# Fitting a minibinder to a TNase-like domain

An arginine, long and positively charged, stands out from an alanine-rich helix of the target, a TNase-like domain-containing protein from Hyphomicrobiales. A 73-residue minibinder against this site was altered one substitution per round, and each variant was compared with the baseline, the best design up to that point. The structures were computed, and every verdict on binding is a prediction from the modelled interface, not a measurement.

Target sequence: MFRFYSYSRRMDRLLFLFAAVLLQPCPAALAEPLPGPVPAVVDRIVDGDTIAVRARIWPGQEVRVLVRVRGIDAPERRGRCEGERGLAARAAAAMATALADGGVTLLRVEPDKYGGRVIADVRLGDGGDLASLLLAMRAVRPYHGGVRTSWCAPG

Starting binder: DRLESRLEAMRLLVDLDDDDFRSVASDFREAARRRGGERDREFEKFLDRLFKLKNKKERREAFRAFEKRMRAR

A model of the two together, with the target as the first chain:
Amino acid sequence: MFRFYSYSRRMDRLLFLFAAVLLQPCPAALAEPLPGPVPAVVDRIVDGDTIAVRARIWPGQEVRVLVRVRGIDAPERRGRCEGERGLAARAAAAMATALADGGVTLLRVEPDKYGGRVIADVRLGDGGDLASLLLAMRAVRPYHGGVRTSWCAPG
Amino acid sequence: DRLESRLEAMRLLVDLDDDDFRSVASDFREAARRRGGERDREFEKFLDRLFKLKNKKERREAFRAFEKRMRAR
Repeated sequence: MFRFYSYSRRMDRLLFLFAAVLLQPCPAALAEPLPGPVPAVVDRIVDGDTIAVRARIWPGQEVRVLVRVRGIDAPERRGRCEGERGLAARAAAAMATALADGGVTLLRVEPDKYGGRVIADVRLGDGGDLASLLLAMRAVRPYHGGVRTSWCAPG
Repeated sequence: DRLESRLEAMRLLVDLDDDDFRSVASDFREAARRRGGERDREFEKFLDRLFKLKNKKERREAFRAFEKRMRAR
């Protein structure tokens, strides 16, 4: 008695549907943040809301990535006015001051729309939140998307 | 590593204009005091010296000498 003669069309449909499900891309892996914790070493202060890090994703493996700190906006180093450029120098110094211990932890890591950059919460060595500290230092402004207020106030 | 991060922060601080220096350096000093390490006390003492200097040029010169001493151990 051959097993192929006992197959029903229902079994063929189930195998096809199962294979189709396995071949679909996993949308959760493409869309969801990496919750962390992801240990990282700060390589460079880019500006008041962006740092370059080496993130330890695996034993003996580091990924070099730019991290934009979630929830804040900093003045640009190449800003259009002297006021913004001066504020940018201050914001960079405040960032470096906050990161003086050298190590951080990344949480809720998600891709930015720019290649090679991620958005994350950044936790300090003492457990504090980097964005909250920079806001308390008055180095940056709150930002949660939408229209950004100019750093070059007309007045 | 911790040394290099703190030296980078100090380098950025001494490049600030006087008002901005006083503001951000006060926060650096307070953070160092809360950490309470031996290295942190060295940075606190140096910051106390920087607060007494007249201008950015003097602070930058003092930092270059401090940096050399800290790297030489």

The binder met the target with two helices and the loop between them. On helix 1, R2, S5, R6, A9 and L12 lay along the target's D101, A100, A96 and A93, while L16 in the loop covered target A89 and A93. On helix 2, D20, S23 and V24 gathered around the target's arginine, R90. Farther along, binder D27, F28 and R35 met target M137, T97 and D101, respectively.

## Helix 1 and the loop

Round 1 tested L12K in helix 1, and the variant scored far below the baseline. The leucine had rested against target A93, whereas the lysine variant could not be placed reliably on the target. An alanine's methyl group offers nothing to offset a charge, which probably made lysine a poor partner.

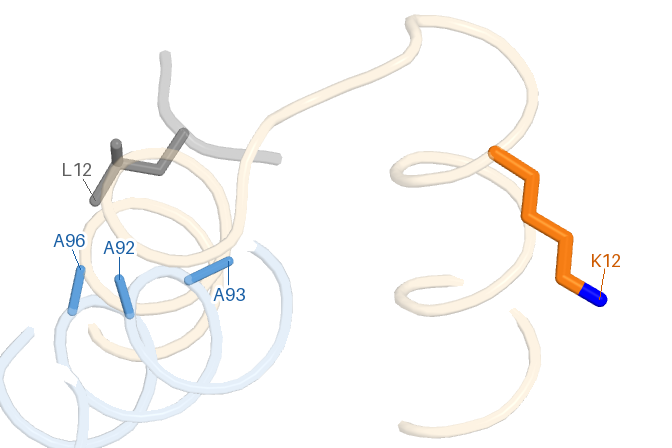
L12K overlaid on the earlier pose, with the old side chain gray, the new one orange and target A92, A93 and A96 blue. Only one of the repeated predictions is pictured each time, with dashes for its possible hydrogen bonds; only those that persist from model to model count as bonds in the text.

In round 2, S5Y in helix 1 was predicted to bind much more weakly. The serine had touched target A100. Tyrosine instead reached target V42, I45, L99 and G102 and hydrogen-bonded to the L99 backbone, while binder L16 gained contact with target R90. However, binder R6 lost both target A100 and its salt bridge to D101, and binder A9 lost target A96. Making room for the ring seems to have unseated the neighbouring part of the helix.

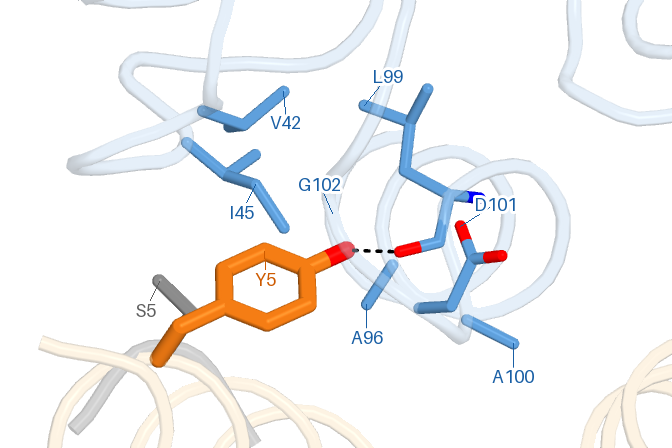
S5Y with the old binder overlaid on the new pose, among target V42, I45, A96 and L99 to G102.

The loop substitution L16F, in round 3, fell far below the baseline. Leucine had lain across target A89 and A93, but phenylalanine left the binder without a dependable pose. Both side chains are hydrophobic, so the likelier difficulty was the size and shape of the rigid ring.

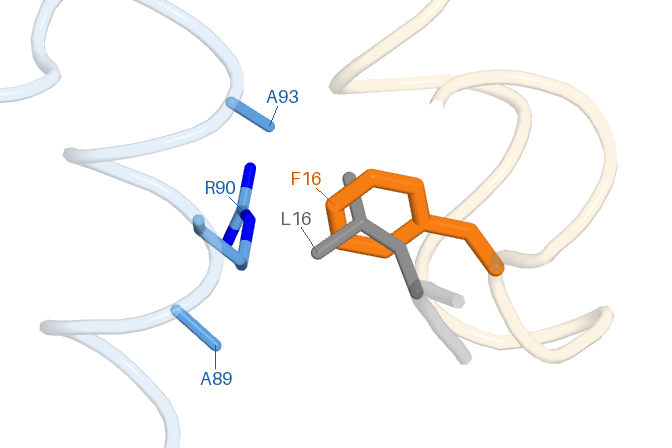
L16F beside target A89, R90 and A93.

## Helix 2 and its surroundings

With D27G in helix 2, the variant of round 4 was predicted to bind more weakly. Aspartate had leaned on target M137, which glycine only grazed. A new contact between binder A9 and target T97, and a salt bridge between binder R35 and target D126, did not make up the difference. Removing the side chain probably cost useful packing, and glycine may also have loosened the helix.

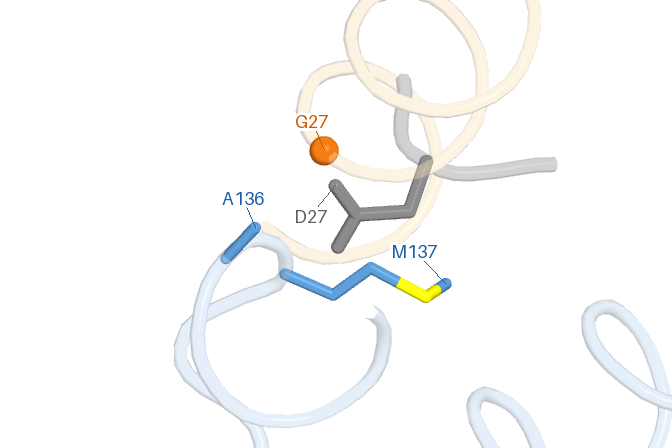
D27G near target A136 and M137, with the old binder overlaid on the new pose.

Round 5 placed L16Y in the loop and scored far below the baseline. Where leucine had covered target A89 and A93, tyrosine yielded no trustworthy arrangement of the complex. Together with the phenylalanine result, this suggested that an aromatic ring fitted poorly here, with or without a hydroxyl group.

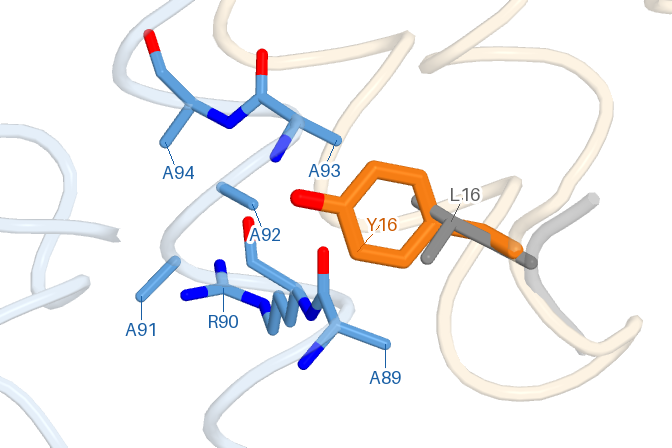
L16Y overlaid on the earlier pose, alongside target A89 to A94.

S23E, on helix 2, scored about level with the baseline in round 6 and was not kept. The serine's hydrogen bond to target R90 became a salt bridge, and binder L16 also came into contact with that arginine. A salt bridge need not bring a net gain: the cost of stripping water from a flexible glutamate and holding it still may have cancelled the attraction.

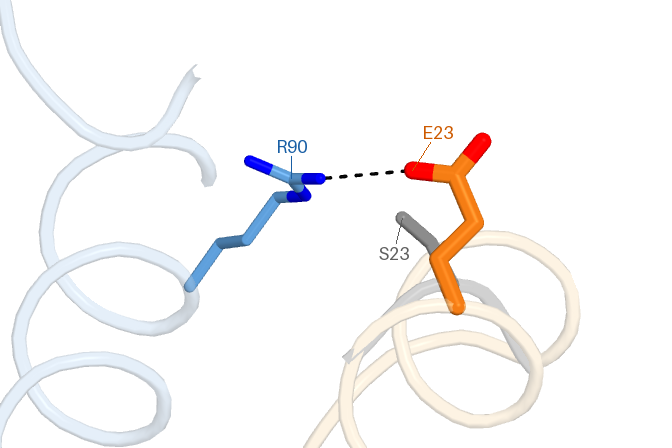
S23E next to target R90.

Round 7 made D20E in the same helix, and predicted binding became much weaker. Aspartate had both packed against target R90 and formed a salt bridge with it. Glutamate kept the packing but lost the bridge. Since the charge was unchanged, the extra methylene group probably carried the carboxylate out of position. Even a conservative substitution can disturb a close geometric fit.

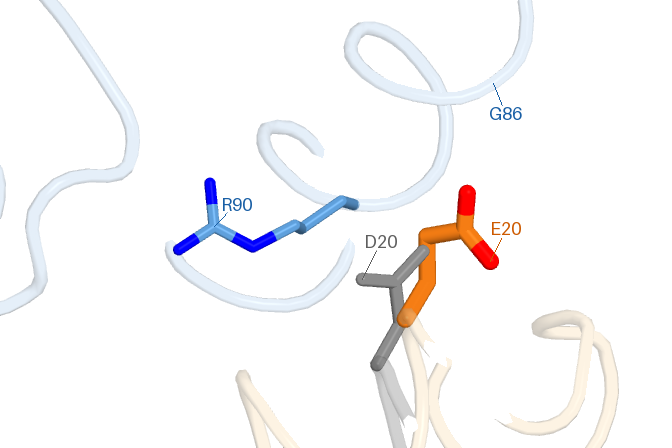
D20E with target G86 and R90.

In round 8, E8D in helix 1 left predicted binding essentially unchanged, and the baseline stayed as it was. Glutamate had only brushed target I45, and aspartate made no lasting contact with the target. This position apparently lay at the margin of the interface, where shortening an acidic side chain mattered little.

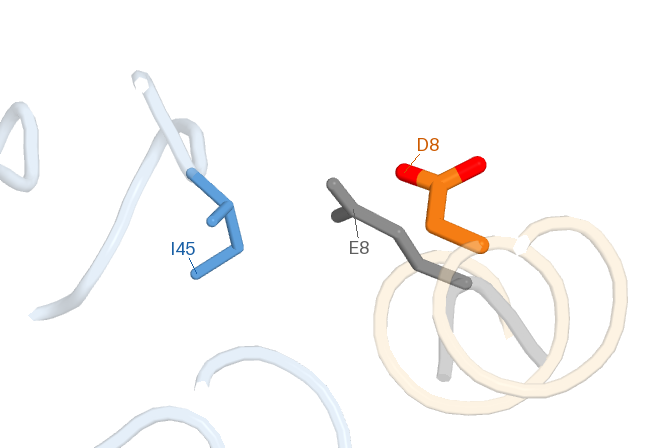
E8D near target I45.

The helix 2 substitution R35N scored below the baseline in round 9. Arginine had lain against target D101 and formed a salt bridge with it, whereas asparagine merely skimmed target D126. Binder L13 picked up a contact with target T97, but that evidently did not replace the ion pair. The short, neutral amide seems to have lacked the reach and charge that suited D101.

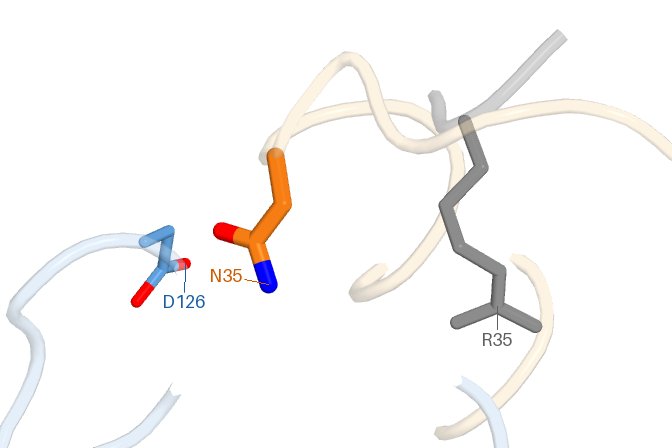
R35N and target D126, with the old binder overlaid on the new pose.

## Along the target's alanine-rich helix

Round 10 introduced V24Y into helix 2, giving a variant predicted to bind far more weakly. Valine had nestled against target R90, A93 and A94, and with tyrosine no convincing pose emerged. Alanines let a partner helix approach closely, so there was probably too little room for a large aromatic side chain.

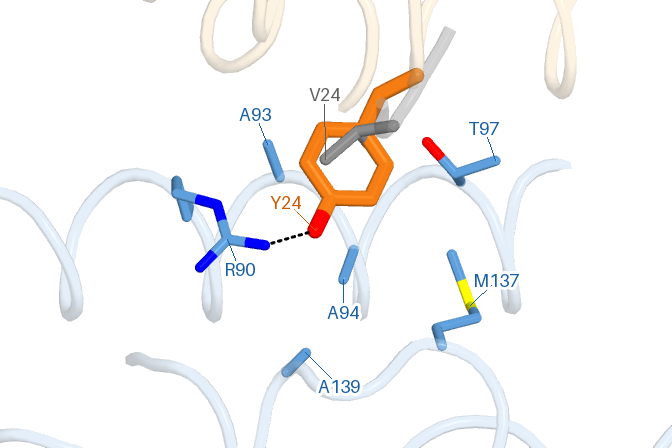
V24Y among target R90, A93, A94, T97, M137 and A139.

A9G, in helix 1, scored far below the baseline in round 11. The alanine had sat against target A96, which glycine scarcely reached. Binder R6 also lost its contact with target A100, although binder F28 gained one there. A single methyl group thus appeared to matter greatly, perhaps because it filled the gap between the chains and because alanine favors a helix much more than glycine does.

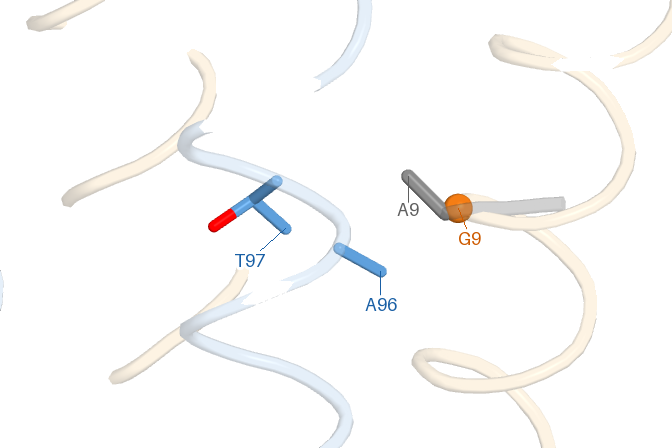
A9G opposite target A96 and T97.

In round 12, S23D on helix 2 was predicted to bind more tightly and became the new baseline. A salt bridge to target R90 replaced the serine's hydrogen bond. Glutamate had made the same kind of bridge without benefit, so charge alone did not explain the gain. The shorter aspartate may have met the arginine at a better distance, with less flexibility to give up.

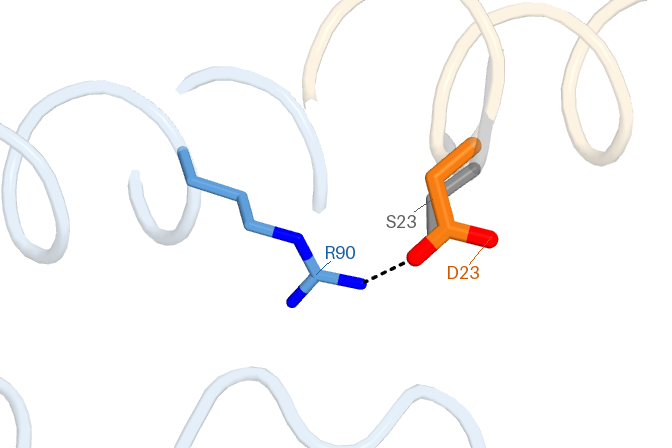
S23D next to target R90.

Round 13 added S5W to helix 1 of this baseline, and the result scored far below it. Tryptophan kept the serine's contact with target A100 and added V42, I45, L99 and G102. Meanwhile, binder R6 came away from target A100, and binder R35 lost its salt bridge to target D101. As with tyrosine, a bulky ring appeared to gain local contacts at the expense of more valuable ones elsewhere.

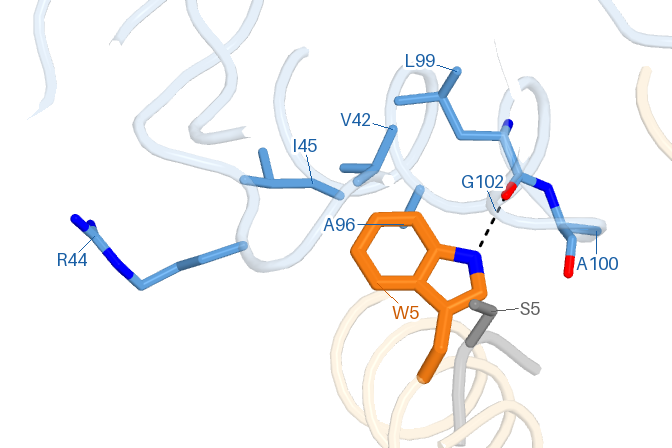
S5W among target V42, R44, I45, A96, L99, A100 and G102.

## The middle of helix 2 and the loop

D27Y in helix 2 scored above the baseline in round 14 and was carried forward with S23D. Tyrosine preserved the aspartate's contact with target M137 and extended to target L133. Leucine and methionine present a nonpolar surface, which plausibly suited an aromatic ring better than a carboxylate. That reading also fitted the decline with glycine, which had left the surface largely uncovered.

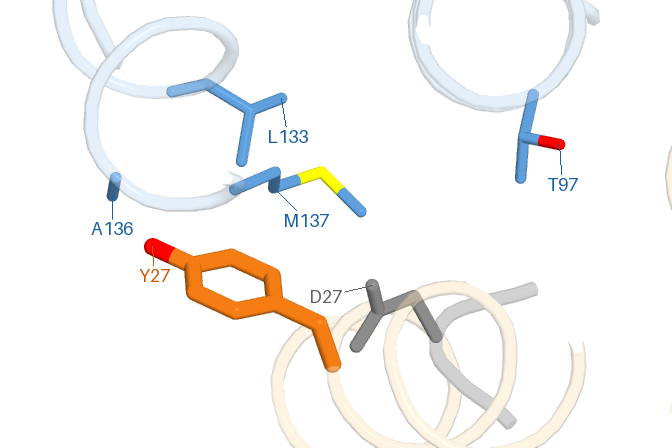
D27Y with target T97, L133, A136 and M137.

Round 15 tried L16Y again, now alongside S23D and D27Y, and it was predicted to bind much more weakly. The loop leucine had still been lying on target A89 and A93, and its replacement once more left the complex without a reliable pose. The gains on helix 2 evidently did not make the loop tolerant of a ring.

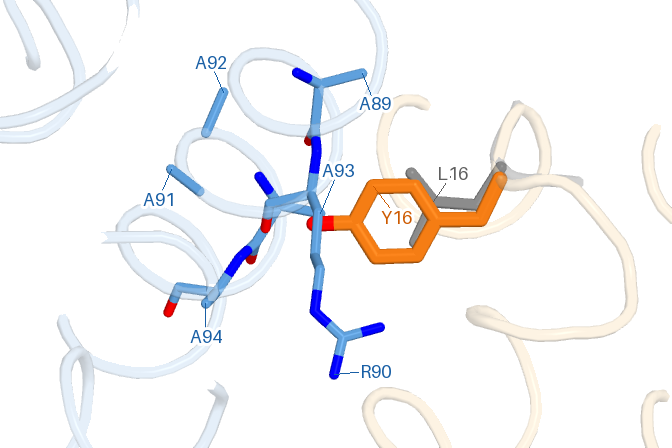
L16Y overlaid on the preceding design's pose, with target A89 to A94.

In round 16, V24I in helix 2 was predicted to bind more tightly and was adopted. In the baseline, valine touched target R90 and A94. Isoleucine kept both contacts and also reached target M137. One additional carbon probably filled a small nonpolar gap, at a position where the much larger tyrosine had not been tolerated.

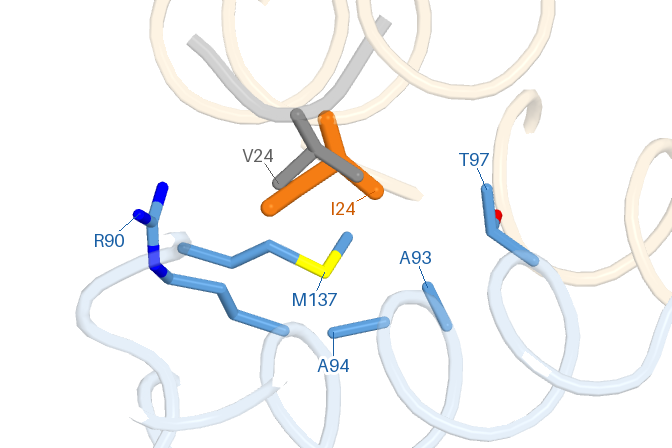
V24I among target R90, A93, A94, T97 and M137.

## The interface as a whole

The best design combined S23D, V24I and D27Y. It scored far above the starting binder, and its interface was predicted with confidence.

Final binder: DRLESRLEAMRLLVDLDDDDFRDIASYFREAARRRGGERDREFEKFLDRLFKLKNKKERREAFRAFEKRMRAR

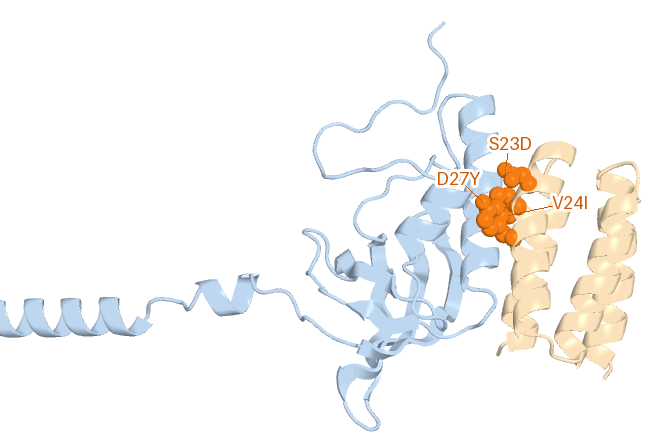
The final complex, with the target pale blue, the binder pale orange and the side chains from S23D, V24I and D27Y as orange spheres.

The predictions favor a close nonpolar fit along the target's alanine-rich helix. Binder S5 and A9 are best left small, opposite target A100 and A96, with leucines at 12 and 16 covering target A93 and A89. Binder F28 rested on target T97, although it was never varied.

At either end of this strip, they favor complementary charge. Aspartates at binder positions 20 and 23 paired with target R90, and D23 also bridged to target R138 in the final complex. At the other end, binder R6 and R35 paired with target D101, though only R35 was tested by substitution.

Added nonpolar bulk is favored near target M137. Isoleucine suited binder position 24, and tyrosine suited position 27, where it covered target L133 and M137 and, in the final complex, hydrogen-bonded to the backbone of target A136.

On the binder, the predictions argue against aromatic rings at 5, 16 and 24, lysine at 12, glycine at 9 or 27, a longer acid at 20 and a short neutral side chain at 35. They favor side chains that extend the interface while leaving its existing packing and salt bridges in place.